Client: The target is epoxyqueuosine reductase QueH from Synergistota: MGQSLRRPPKPKLLLHICCAPDATVPWPRLMEDFMVTGYFYGSNVHPGDEYLLRARAVEALARHLDGDVLFEPYDPEGWMDRTRRLEGEVEGGGRCGLCFALQLLQCAKRAVAGGFDHMCTTLTISPHKDPAGINRIGFAVSSLFGIRWVERVWRKGDGFKKSVSESRRLGLYRQRWCGCLWSMGGV

The starting design is a 67-residue minibinder: GKEQIERDFAIFREILLEQFQEVLREDKGGEEPLTEEDLRRIRAVVGVFLRFLRREFEKELARREAQ

Structure prediction before any mutation:
Amino acid sequence: MGQSLRRPPKPKLLLHICCAPDATVPWPRLMEDFMVTGYFYGSNVHPGDEYLLRARAVEALARHLDGDVLFEPYDPEGWMDRTRRLEGEVEGGGRCGLCFALQLLQCAKRAVAGGFDHMCTTLTISPHKDPAGINRIGFAVSSLFGIRWVERVWRKGDGFKKSVSESRRLGLYRQRWCGCLWSMGGV
Amino acid sequence: GKEQIERDFAIFREILLEQFQEVLREDKGGEEPLTEEDLRRIRAVVGVFLRFLRREFEKELARREAQ
């Protein structure tokens, strides 16, 4: 299998992955311009069996794309320790925002350690979250660590609909909730 | 009410400040204390998060009151 050498090497990008279905559109699109490694945090997901379902889906997508993936060591107790002070908080946005912040912070740490130049997130594929706010946070976090933020709005061009369709075609596990322990009491 | 929301945001701020400081210290190898410039940069990043979280909470409250 020959390689074309007419283009410079692609810069390294660490892609924060919320879940495998959300990554089905961003990951291959970013591979056009970057050497992409997926990053899955996972410690917010409970119980451990649910984590395994989600992690295996990310691994399956990585194999399909012939891509690299970095899994944060699963540490649900550490996550609980960091978030316990929010017990009794109104369910919803606040905890999800904190969860996102902790994930991006750890992603930036791994990007530095792994010699990555760029970061991006799959989260702007969500039809329910403000992509400008997500990208502003991503820029702020990555800049603190000297990592360049790649701004994308993945839901554009029916991105979310395409990600649902692609995840079904690939048989990927599709989560029905954010997975954190604080959200499990509602079912 | 409104007092609980402000307490929650104070807790968010504390957690974010602690976590960003911990990670940045580790990134520097733990050999140097965080400088005042480091702390100023962390507070700025945490501020971006808190402004985003407040906006999302305000949208959610408006949604609930309209139903």

Where do they meet?

Consultant: The binder's two helices lie across a largely helical site. The first covers the target's L86, L98, L102, L105 and F145, flanked by R85 and K109. The second covers the target's I137, A140, V141 and L144. A target loop, E89 to G92, borders the site. Every residue I mention from 82 upward belongs to the target, and the lower numbers are the binder's. All structures and outcomes here are computed, not measured.

Client: Compared with the starting design, does I42L/V48W improve binding?

Consultant: No, predicted binding declines sharply, so the starting design stays. In the second helix, I42 rests against target L144, and V48 against R136, I137 and A140. The mutant cannot be placed reliably on the target, leaving no new contacts to compare. Tryptophan may be too bulky for the space valine fills, but neither substitution is tested alone.

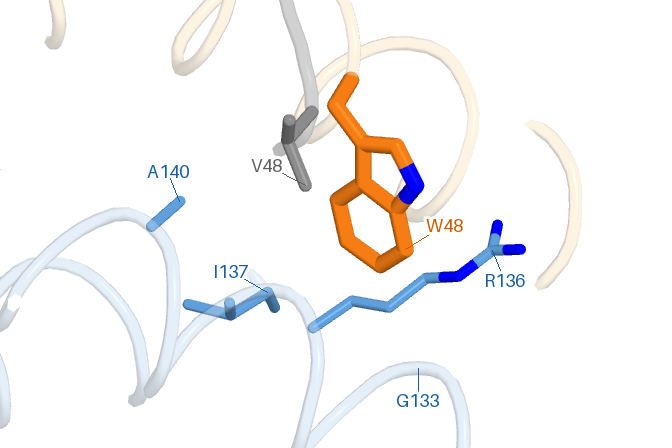
V48W beside target R136, I137 and A140, with the old side chain gray, the new one orange and target residues blue. Each close-up shows one of several predicted models, with close polar atoms joined by dashes; the discussion ignores those that don't recur across predictions.

Client: What does D27V/F57E do to binding?

Consultant: It strengthens predicted binding, making this the best design so far. D27 touches only target F145, whereas V27 also reaches K109 and V112. F57 has no consistent partner, but E57 hydrogen-bonds to the backbone of target G94. Binder Q4, D8 and F12 also gain loop contacts. Valine probably suits its greasy surroundings better than aspartate, though either substitution could account for the gain.

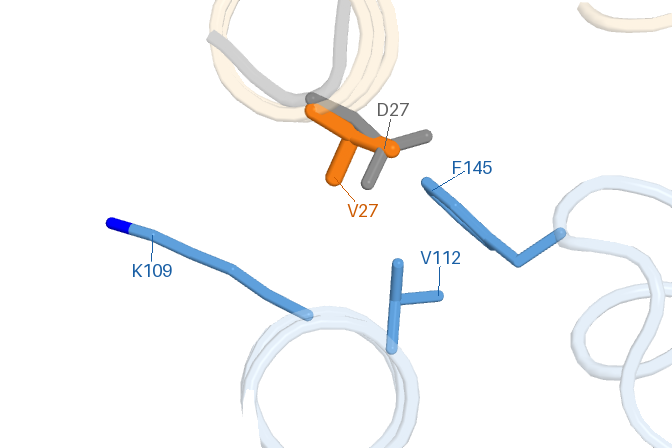
D27V with target K109, V112 and F145.

Client: On top of that pair, does F49I/F52Y weaken or strengthen binding?

Consultant: It strengthens it in the predictions, and this mutant becomes the best design so far. I49 keeps the contacts with target A101 and I137, and Y52 those with G133 and I137. Elsewhere, binder I15 gains L102, L53 gains L98 and E57 gains G92. The reshaped side chains may let the helices settle more snugly, but their contributions cannot be separated.

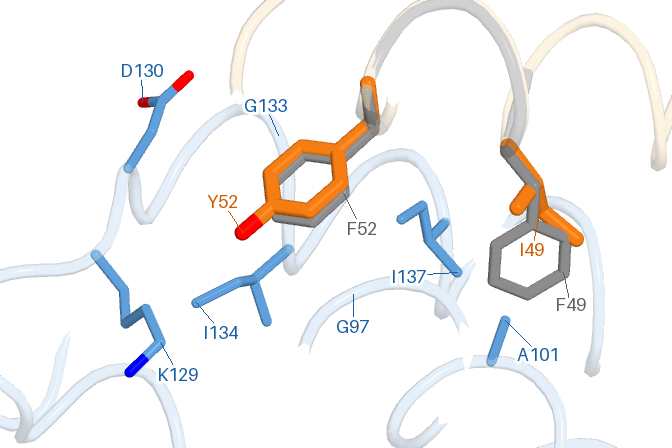
F49I/F52Y with target A101, G133 and I137.

Client: Against the design carrying all four substitutions, does I11V/I42E improve binding?

Consultant: No, predicted binding is on a par, so neither is kept. The shorter V11 holds on to target R85 and trades L86 and V90 for E89. E42 nearly loses L144, which binder L24 picks up. This tolerance at position 42 hints that tryptophan is the trouble in I42L/V48W.

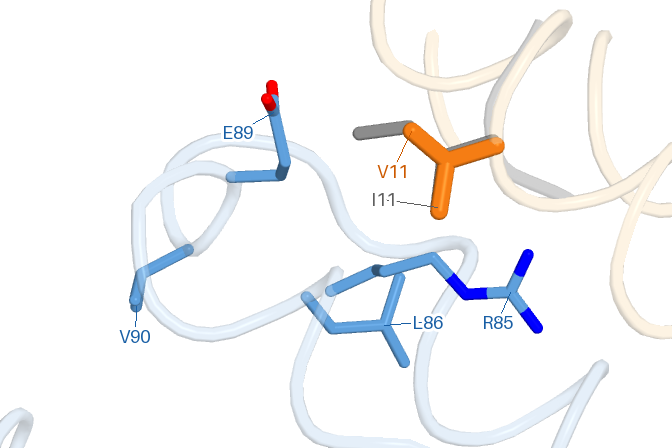
I11V with target R85, L86, E89 and V90.

Client: What does E57R/R64L do?

Consultant: Nothing notable; modelled binding holds steady, and the pair is dropped. R57 leaves target G92 and G94 for a salt bridge with E89, while L64 gives up arginine's bridge to E91. One link to the acidic loop may offset the other.

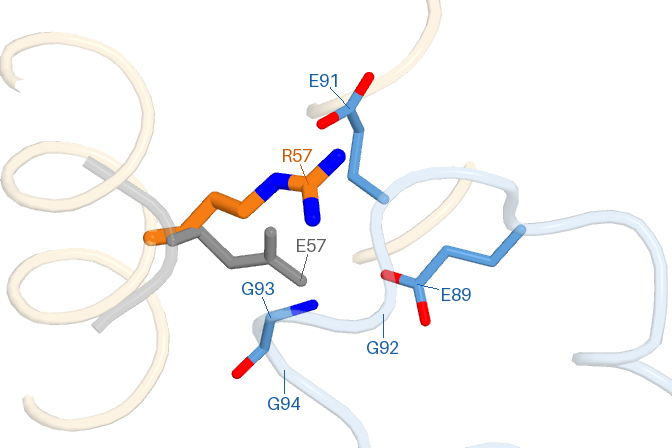
E57R with target E89, G92 and G94.

Client: Does R7K/L50M weaken or strengthen binding?

Consultant: Neither; it is predicted to be steady, and the design stays as it is. Neither position has a lasting target contact before or after, and both substitutions preserve the side chain's character.

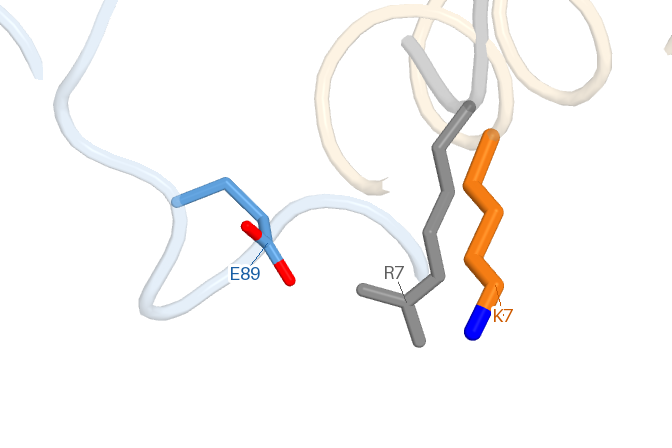
R7K with target E89.

Client: Does D8N/F12Q improve on the best design so far?

Consultant: No, computed binding is comparable, so it is set aside. N8 touches target L86 in place of V90. The F12 ring spans L86, V90, G94 and L98, while polar Q12 retains only L86, and binder E57 loses its glycine contacts. The contacts do not explain why these losses cost so little.

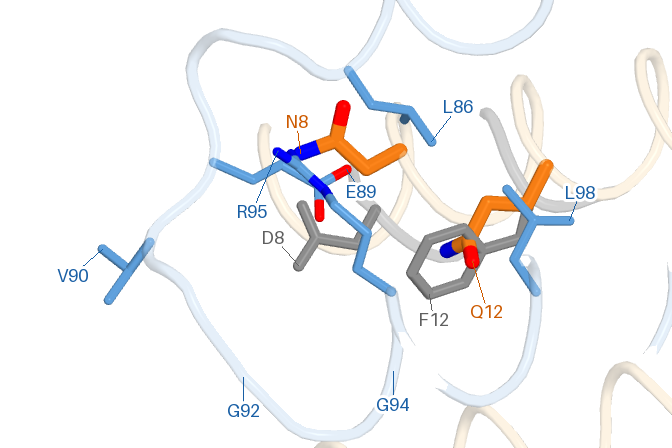
D8N/F12Q with target L86, V90, G94 and L98.

Client: What is the effect of R7K/L53I?

Consultant: Predicted binding holds steady, and neither is carried forward. K7 again has no stable partner. I53 lies over target G94, G97 and L98 just as leucine does, suggesting that this surface accepts either branching pattern.

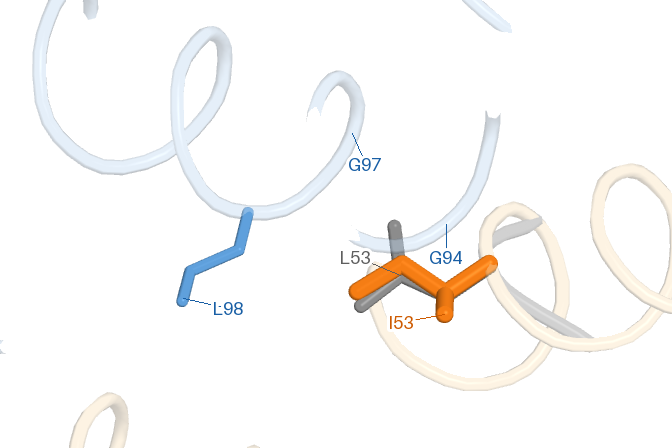
L53I with target G94, G97 and L98.

Client: Is binding weaker or stronger with R7K/D8A?

Consultant: Neither, by prediction, so the design is unchanged. Here K7 forms a salt bridge with target E89, perhaps helped by removal of the neighboring negative charge. The small A8 loses V90 and only grazes L86, and binder F12 also loses V90, which may cancel any benefit.

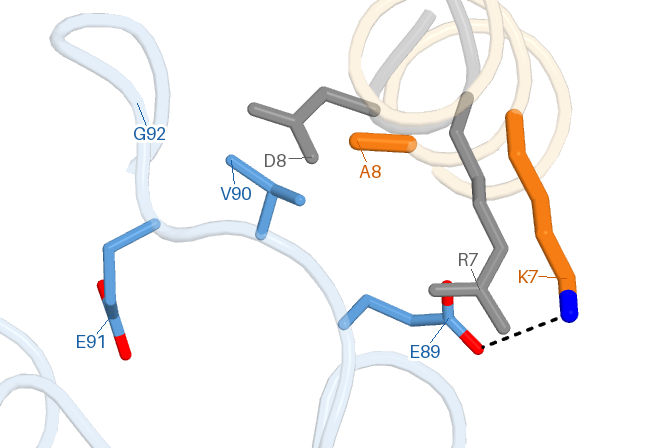
R7K/D8A with target E89 and V90.

Client: Does F12W/E14N bind better than the best design so far?

Consultant: No, it is expected to bind about equally and is not adopted. W12 keeps target G94 and L98 and hydrogen-bonds to E89, but leaves L86 and V90. Neutral N14 loses glutamate's salt bridge to R85. The gains and losses may balance.

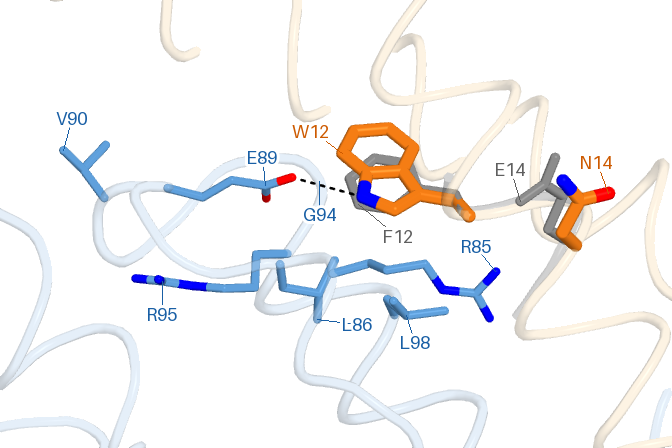
F12W/E14N with target R85, E89, G94 and L98.

Client: What does R7V/F12Y do to binding?

Consultant: Nothing notable in the predictions, and it is left behind. V7 merely brushes target E89, at a position where arginine has no firm contact. Y12 covers L86, V90, G94 and L98 like phenylalanine, so its hydroxyl appears to add little.

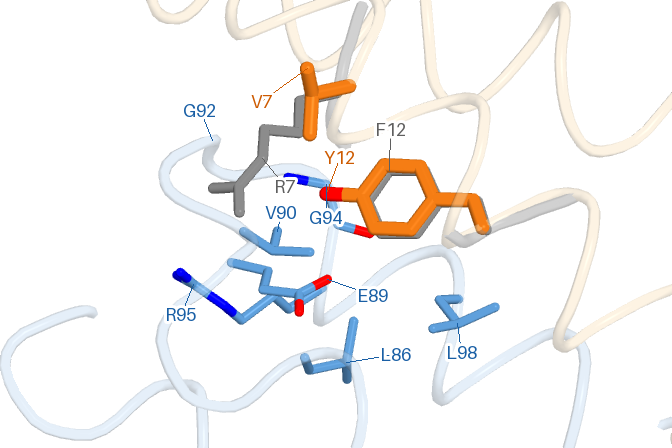
R7V/F12Y with target L86, E89, V90 and L98.

Client: Does V23Y/E57N weaken or strengthen binding?

Consultant: Neither; computed binding is level, and neither is retained. In the first helix, Y23 preserves valine's contacts with target L105, K109 and F145 and adds a hydrogen bond to Q106. N57 exchanges contact with G92 and G94 for a hydrogen bond to the E91 backbone. These bonds may only repay the cost of displacing water.

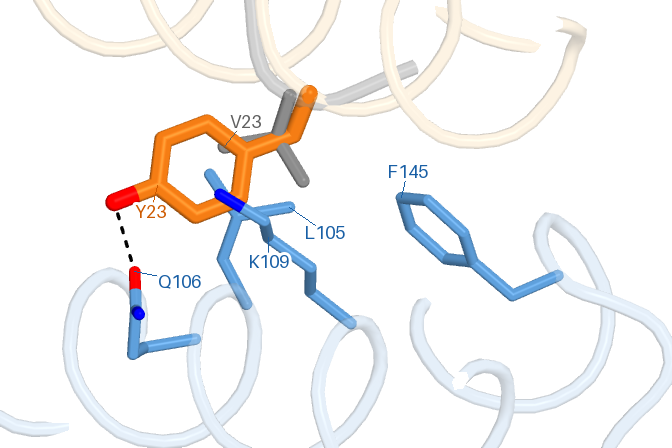
V23Y with target L105, Q106, K109 and F145.

Client: Is F12M/E57F an improvement on the best design so far?

Consultant: No, predicted binding is similar, so that design stands. M12 keeps only target L86 among the ring's partners, and F57 moves from G92 and G94 to V90. Binder D8 gains a hydrogen bond to the V90 backbone. Restoring F57 without evident cost hints that D27V matters more in the earlier pair, though the other substitutions cloud the comparison.

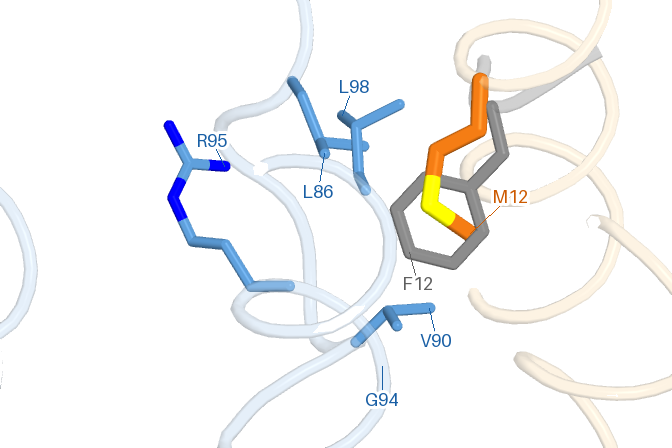
F12M with target L86, V90, G94 and L98.

Client: What happens with E14A/E57L?

Consultant: Modelled binding holds steady, and the pair is not kept. A14 cannot form the salt bridge to target R85, and L57 leans on E91 instead of G92 and G94. As with N14, the bridge seems dispensable, possibly because water competes for both charges.

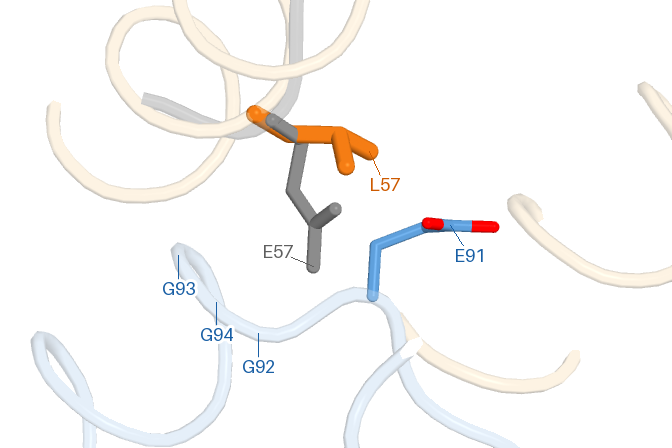
E57L with target E91, G92 and G94.

Client: Does F12I/E26D weaken or strengthen binding?

Consultant: Neither is predicted, so nothing is carried over. I12 stays on the hydrophobic target residues L86 and L98 but no longer reaches V90 or G94. D26, though shorter than glutamate, maintains the salt bridge with K109. Both preserve the original chemistry, which may be enough.

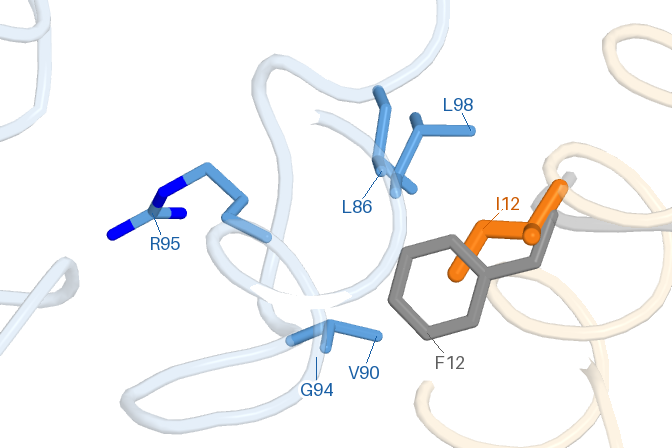
F12I with target L86, V90, G94 and L98.

Client: Compared with the best design so far, does I11K/R41Q improve binding?

Consultant: No, expected binding is on a par, and it is passed over. K11 gives up target L86 and V90 for a hydrogen bond to the R85 backbone and a salt bridge with E89. Q41 loses arginine's hydrogen bonds to the backbone of S143 and L144. Polar gains at one end of the site may compensate for losses at the other.

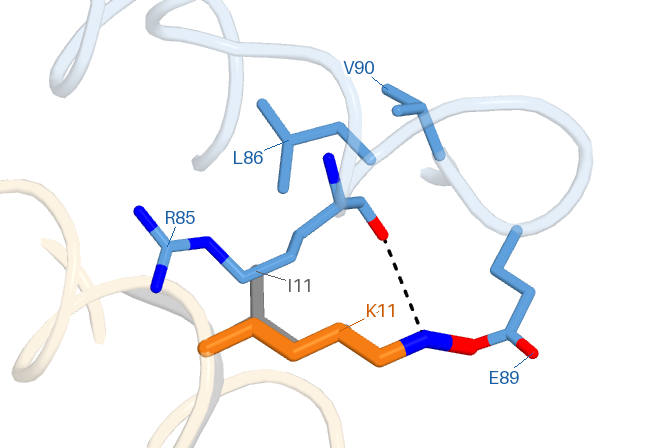
I11K with target R85, L86, E89 and V90.

Client: What does I15L/L24V do?

Consultant: Predicted binding is about the same, and the design stays put. L15 keeps target L86 and L98 but loses L102, while V24 keeps F145 and adds L144. Both remain hydrophobic against hydrophobic partners, which probably explains the tolerance.

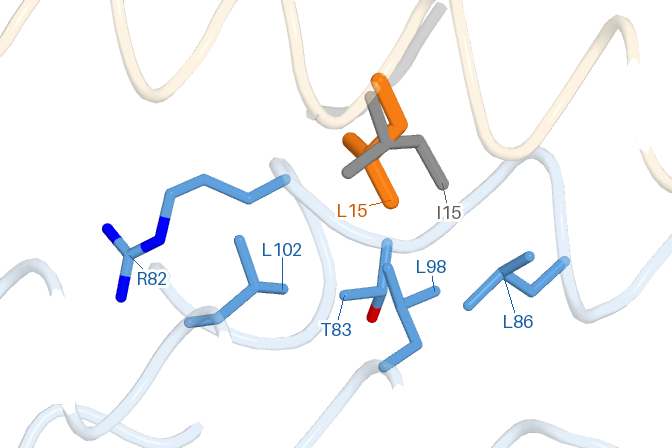
I15L with target L86, L98 and L102.

Client: Does L53R/E60Q weaken or strengthen binding?

Consultant: Neither; it is computed to be steady and is not adopted. R53 leaves target G97 and L98, stays on G94 and forms a salt bridge with E89. Q60 largely loses glutamate's contact with G92 and G93. The new charge pair may make up for the lost packing.

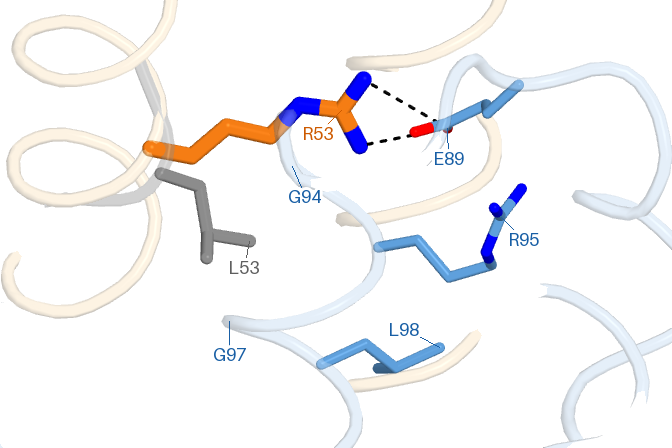
L53R with target E89, G94, G97 and L98.

Client: Which design is best overall?

Consultant: The one carrying D27V/F49I/F52Y/F57E. It is predicted to bind far better than the start, with a confidently modelled interface. Its sequence is: GKEQIERDFAIFREILLEQFQEVLREVKGGEEPLTEEDLRRIRAVVGVILRYLRREEEKELARREAQ

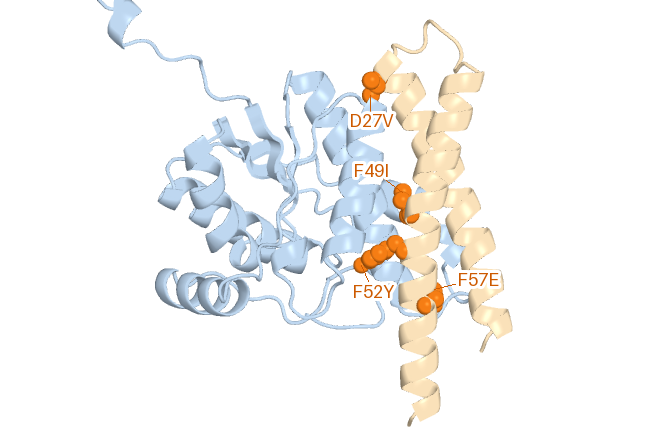
The whole final complex, with the target pale blue, the binder pale orange and D27V/F49I/F52Y/F57E as orange spheres.

Client: What does this target want from a binder?

Consultant: The predictions favor a continuous hydrophobic face across both helices. On the first, binder I15, L16, F20, V23, L24 and V27 cover the target from L86 and L98 to V112 and F145, with a small nonpolar residue apparently preferable to an acid at 27. On the second, they favor compact aliphatic side chains at 45, 48 and 49 and tyrosine at 52, around target I137, A140 and V141. The improvements come in pairs, so individual credit is uncertain.

Binder positions 8, 11, 12, 53 and 57, near the target's acidic loop, accept varied chemistry. Further salt bridges and hydrogen bonds around the rim bring no net predicted gain in the combinations tried. The main thing to avoid is probably a bulky side chain at binder position 48, against target R136, I137 and A140.